Side-chain swaps in a nanobody against a 4Fe-4S ferredoxin-type domain-containing protein

Target sequence, possibly one domain of the full protein: MENIVSEKIDRRKFLAGAGAGSLVLVSLGGCGSSQVRQPGTPHYGMVFDQNKCVGCRDCRIACNETNKLPKGVTRLLLELQDDKIEGKRGYAADRRYVRVSCQQCSDAPCVTVCPTGAAHRDPKTGIVTMYADKCVGCKYCIVACPYNARFINEETKVADNCDFCLHTRLEKGQQPACVEACKYDALVFGDLNDPNSYINKLLAVKDSVRIRPELGTEPSLRYIPIVKQGV

Starting nanobody (VHH): EVQLVESGGGLVQAGGSLRLSCAASGRTFRTYYMGWFRQAPGKERTFVARINYGSSDIYYADSVKGRFTISRDNAKNTVYLQMNSLKPEDTAIYYCAAGAVLLSEDNWAYWGQGTQVTVSS

The two are predicted to dock like this:
């Protein structure tokens, strides 16, 4: 009755595990991790508020330092969306930055295409990450990612992605490095399965979008777009 | 980075009450679980209570349930532990802690220095 220390989710069994889908086919393809999060596990997400970002790149610097990324690669980019304007700008000039990274997809192409199960959904956290010792460097995950968020870490020879700092911070009880470094509170991290989390309270009152939601990848990152006055 | 400072400890007679406070600094307090732990002399540190941002996920150790109440004031970045009906067994150093995620019972990133509570019989 009392339960798991950290969780209040009812342990109701989902219906029969032998439901839809060929179980023989599942066994034959059993080298890959399930795309489906285990019942009772968290669903971590992140919100980037374009209205608060000033483009300082402290988030990228902290990410690279914390995750010991070699020069020439990064897990996140802060892109200016208004760089197409060549002329002058008035006070109303848009200054939109987009934090581009792995979207921590609920239906992740990188996990589906990985032949060894190196790219997987962590069973405790639901976070897409890598088993480095299983990665053979085939680059299928890089080709499959529609967000161009995967890359080879040339020091480890392992395909890499933003994993919300799972091993470098979350396992120590800390927030992702980018969230902690942002002085303007443009980034919010949390469990989307907790209706009383701050991230969910934010999403309940602010309109947000996902990048390329039509692709069916189901991104876990959301973006609060710039609100322009008088438009 | 979160810094935590406890206050409100002291000497109290059995049956009495104390209210502990934990002042948190840091811009991300709103996303942290906050908790109280205690360590009696010669014993391992043990869990007392925890609370999420919205005060909707509150949990107590069995030894304190019904006597202690955890609460938080998010506007002041402060967590409280109201301790009623104190017993000599509650004598310990009480620590405030913060963790962004609860993956295990050992998953608390930041700790205060502690405040002594002594319950005399």

Residues are numbered sequentially along each chain, not by an antibody scheme. Every structure and effect described here came from a computed prediction of the interface, and none was measured.

The site centred on the target's helices and loops from L166 to D185, flanked by strand residues Y44 and F189, loop residues K124 and T125, and a patch from D194 to Y198. In the starting nanobody, CDR1 met target Q175, E180, K183 and Y198, while CDR2 lay against N196 and Y198. CDR3 ran along the target's L170 to Q175 stretch and reached Y44. Each variant was built on and compared with the best design so far, called the parent.

1. The T28H variant was predicted to bind the target more tightly than the parent. In CDR1, T28 had only grazed target Q175 and E180. H28 lay against V179 and E180 and hydrogen-bonded to the V179 backbone, so the larger polar side chain may have spanned a gap that threonine left open. T28H was carried forward.

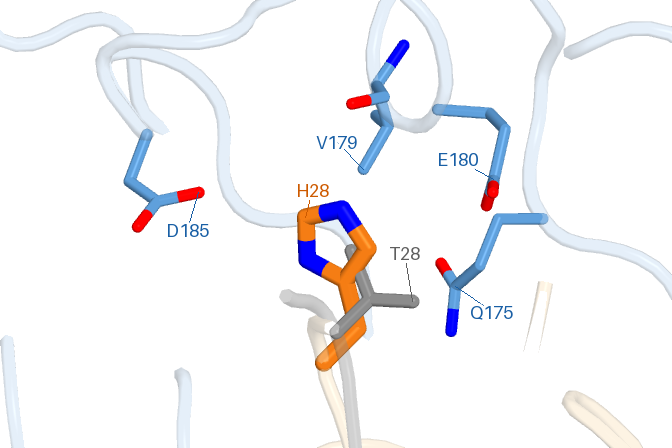
T28H, with the old side chain in gray, the new one in orange, and target Q175, V179, E180 and D185 in blue. Dashes in these pictures mark polar contacts in a single prediction; some don't hold up in repeat predictions, and the text doesn't count them.

2. The binder with Y32T underperformed the parent in the prediction. The CDR1 tyrosine had rested against target Q175, which threonine scarcely reached. Binder L103 gained a backbone hydrogen bond to target K124, but this apparently did not make up for the ring's broad contact surface. Y32 stayed.

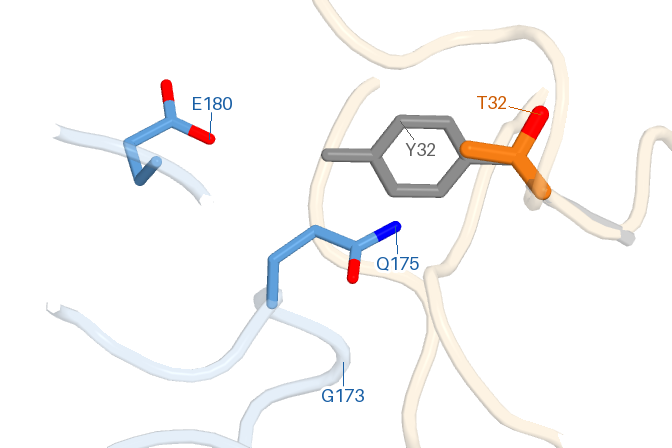
Y32T beside target G173, Q175 and E180.

3. With A100S, the binder was expected to grip the target less well. Both residues at this CDR3 position made a backbone-to-backbone hydrogen bond with target G173, but packing shifted from Q174 and Q175 to G173 and Q174. Binder R27 and H28 gained contacts with target C182, K183 and D185, while binder E1 lost its hydrogen bond to E180 and V101 left L170. The added hydroxyl may have nudged a closely fitted loop out of place. Alanine was kept.

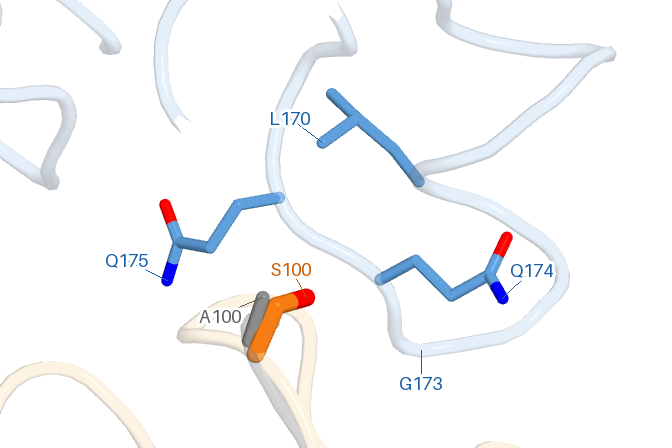
A100S with target L170, G173, Q174 and Q175.

4. The computed outcome of G54L for engagement of the target was a loss. In CDR2, G54 had hydrogen-bonded to target N196, backbone to backbone. Leucine instead leaned on N196 and K201, and binder N52 lost its hydrogen bond to target D194. Glycine permits backbone shapes that other residues resist, and this loop may have depended on one. The swap was dropped.

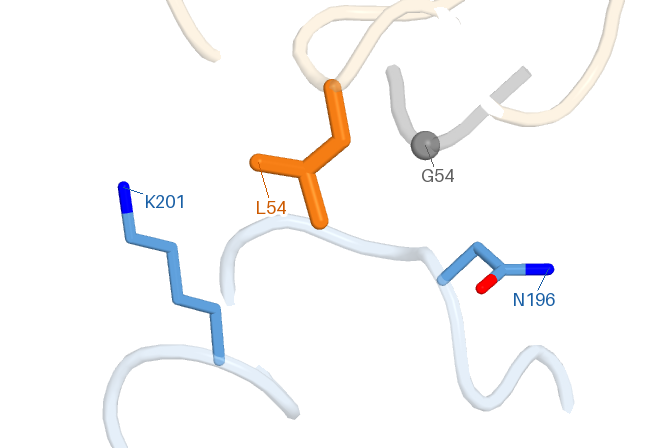
G54L near target N196 and K201.

5. V101W on the target: a large predicted impairment. The CDR3 valine had nestled among target Y44, L170 and F189. Tryptophan still touched Y44 and L170 and added a hydrogen bond to Y44, but it lost F189, and binder L103 came away from target E171. The indole was probably too bulky for this hydrophobic patch. V101 remained.

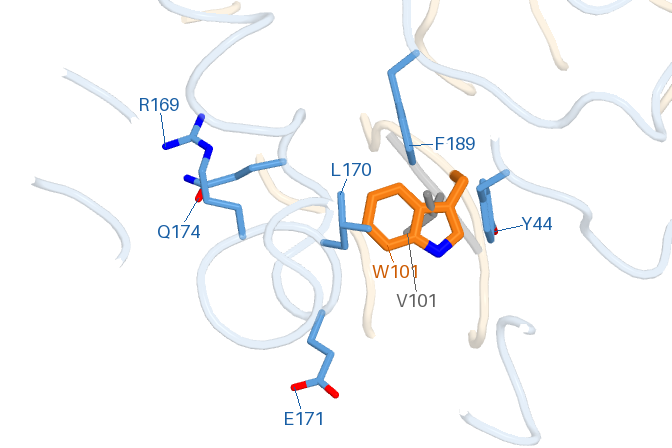
V101W among target Y44, L170, E171 and F189.

6. The Y110P variant was predicted to bind far less tightly than the parent. Y110, in CDR3, had only brushed target Q174, and the variant could not be placed reliably on the target, so its contacts offered no explanation. Proline restricts the backbone and lacks an amide hydrogen, which may have distorted the base of the loop. The parent was retained.

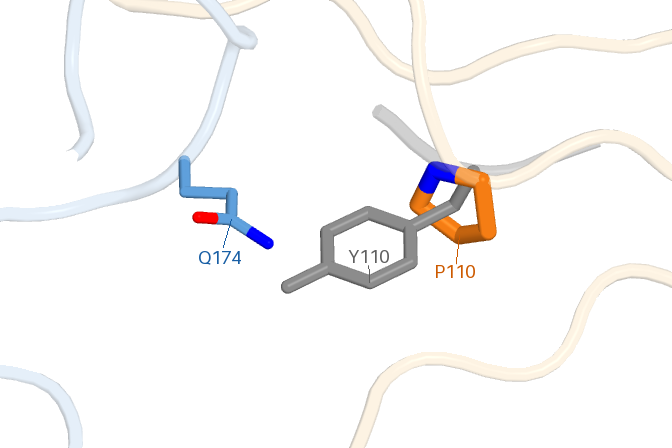
Y110P, overlaid on the parent's pose, beside target Q174.

7. The binder with G54R fell far short of the parent in modelled binding. Like leucine, arginine traded the backbone hydrogen bond with target N196 for packing against N196 and K201. Binder Y53 gained a hydrogen bond to K201, but binder E1 and N52 lost theirs to target E180 and D194. Arginine also put a positive charge close to K201, plausibly adding repulsion to the cost of replacing glycine. G54 stayed.

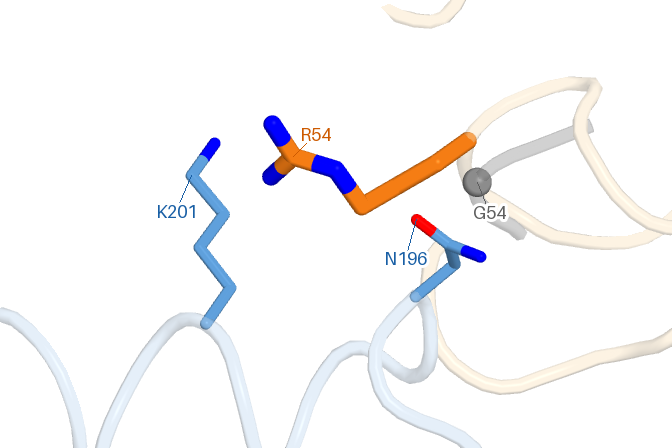
G54R with target N196 and K201.

8. With G99A, the binder was expected to grip the target better. This CDR3 residue made only glancing contact with target G173, before and after. The gains lay further along the loop, where binder L103 formed a backbone hydrogen bond to target K124 and binder N107 paired its backbone with that of G173. The methyl group may have steadied a loop shape that suited these bonds. G99A joined T28H in the parent.

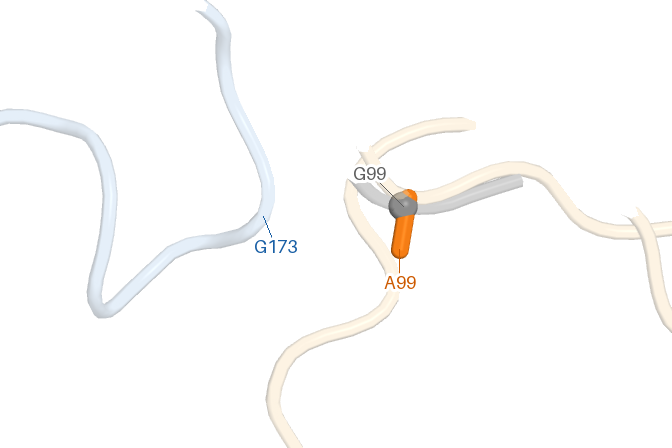
G99A next to target G173.

9. For target engagement, the computed result of Y53K was a loss. The CDR2 tyrosine had lain against target Y198, whereas lysine found no lasting partner. Binder H28 shifted from target V179 to Q175, and T31 lost its hydrogen bond to Q175, although binder E1 gained a salt bridge with target R169. A flexible, positive side chain may have been a poor match for a surface near target K201. The swap was not kept.

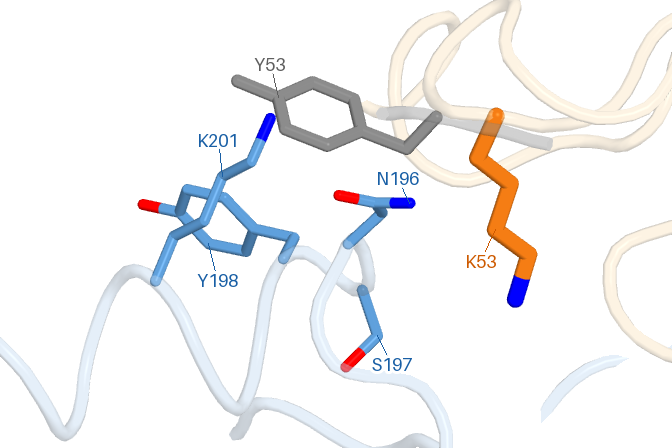
Y53K facing target N196, S197, Y198 and K201.

10. Y53R on the target: a predicted impairment. Arginine exchanged the packing on target Y198 for a salt bridge with D194, and binder E1 again paired with target R169. However, binder S56 and V101 lost their packing on target N196 and L170. Exposed salt bridges often repay little of the cost of shedding water, which may be why these did not compensate. The parent was unchanged.

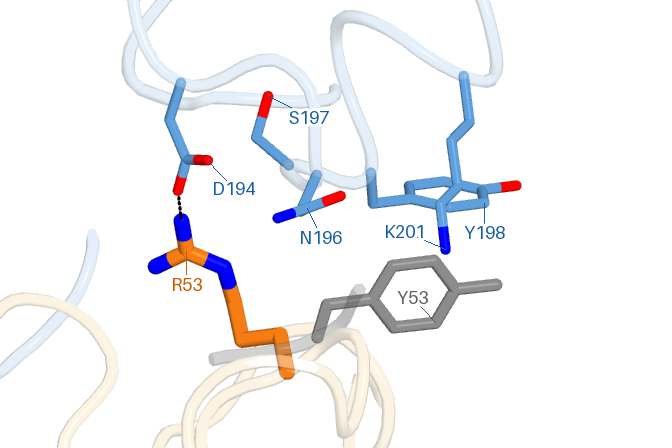
Y53R with target D194, N196, Y198 and K201.

11. The T31N variant was predicted to bind about as well as the parent. Asparagine preserved this CDR1 position's hydrogen bond to target Q175 and packed against Q175 instead of Y198. Binder R27 lost its hydrogen bond to the target C182 backbone and its salt bridge with D185, at no evident net cost. The bond to Q175 may have mattered more than which small polar residue supplied it. T31 was retained.

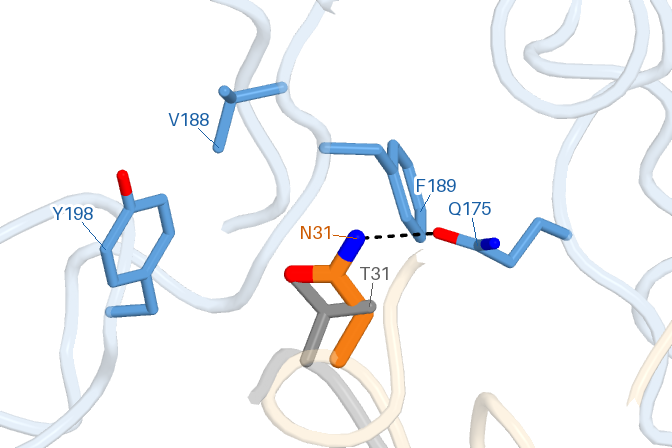
T31N beside target Q175, V188, F189 and Y198.

12. The binder with Y53L was predicted to outbind the parent. Where tyrosine had touched target Y198, leucine settled against N196 and S197. Binder H28 lost its contacts with target V179, and S56 its hydrogen bond to N196, so the contacts did not fully explain the gain. Taken with lysine and arginine, the result suggested that a compact, uncharged side chain fitted best here. Y53L was carried forward with T28H/G99A.

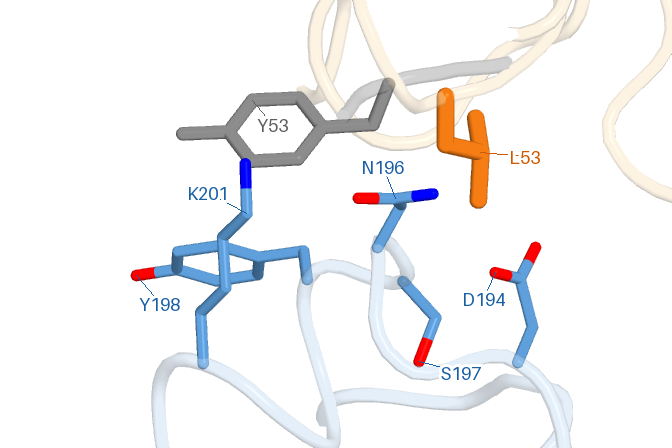
Y53L alongside target N196, S197 and Y198.

13. With Y33H, the binder's modelled grip on the target weakened. Y33, in CDR1, had just skimmed target D194, and histidine held no consistent contact. So small a difference hardly accounted for the loss, though tyrosine may have helped support the neighbouring loops. Y33 stayed.

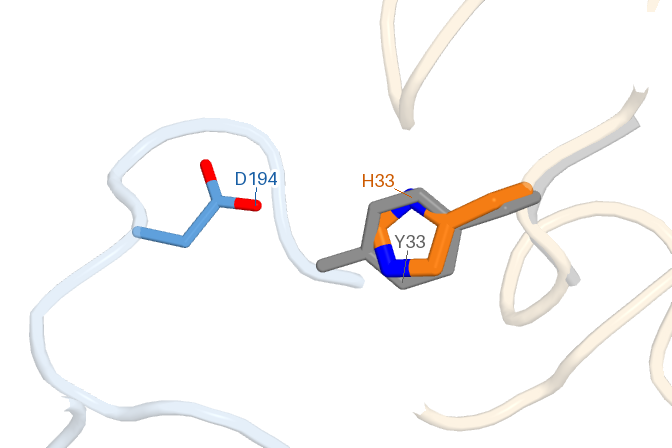
Y33H near target D194.

14. The predicted effect of G54S on target engagement was a loss. In this parent, G54 was only in faint contact with target N196. Serine packed against N196, but binder L53 lost its own contact there, while binder V101 regained target L170. Even a small side chain thus appeared to disturb CDR2, consistent with a need for glycine's backbone freedom. G54 was kept.

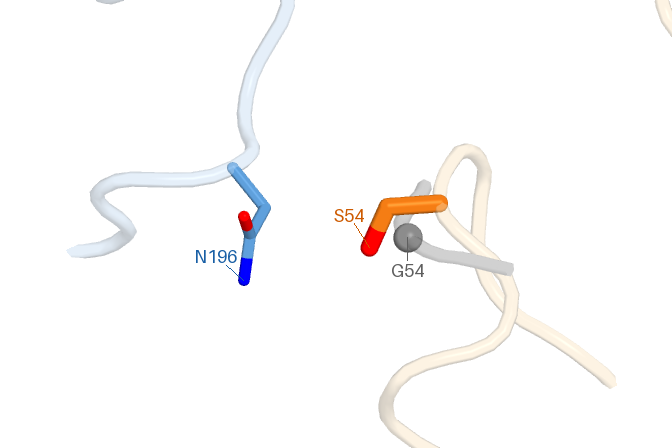
G54S beside target N196.

The best design overall was T28H/Y53L/G99A. It was predicted to bind far better than the starting nanobody, and its interface was modelled with confidence.

Final sequence: EVQLVESGGGLVQAGGSLRLSCAASGRHFRTYYMGWFRQAPGKERTFVARINLGSSDIYYADSVKGRFTISRDNAKNTVYLQMNSLKPEDTAIYYCAAAAVLLSEDNWAYWGQGTQVTVSS

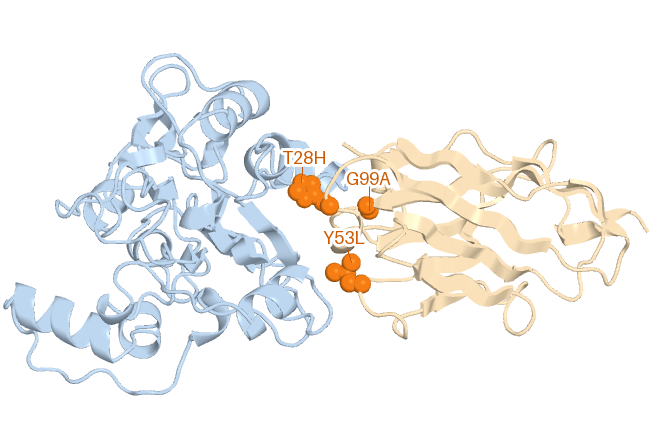
The whole final complex, with the target in pale blue, the binder in pale orange, and the side chains changed by T28H/Y53L/G99A as orange spheres.

The predictions favored a binder whose CDR3 lay closely along the target, with A100 and N107 bonded backbone to backbone with target G173, and L103 bonded to target K124. That arrangement did best with alanine at binder positions 99 and 100 and a modest hydrophobic residue, valine, at 101 against target Y44. In CDR1, the predictions preferred histidine at 28, which ended up beside target D185 along with the salt-bridging R27. They accepted either threonine or asparagine at 31 to hydrogen-bond with target Q175, and favored keeping the tyrosines at 32 and 33. In CDR2, they favored leucine at 53 against target N196 and S197, followed by glycine at 54.

The binder changes they disfavored were positive charge at 53, every replacement tried at 54 (arginine most of all), smaller residues at 32 and 33, a hydroxyl at 100, a bulky ring at 101 and proline at 110.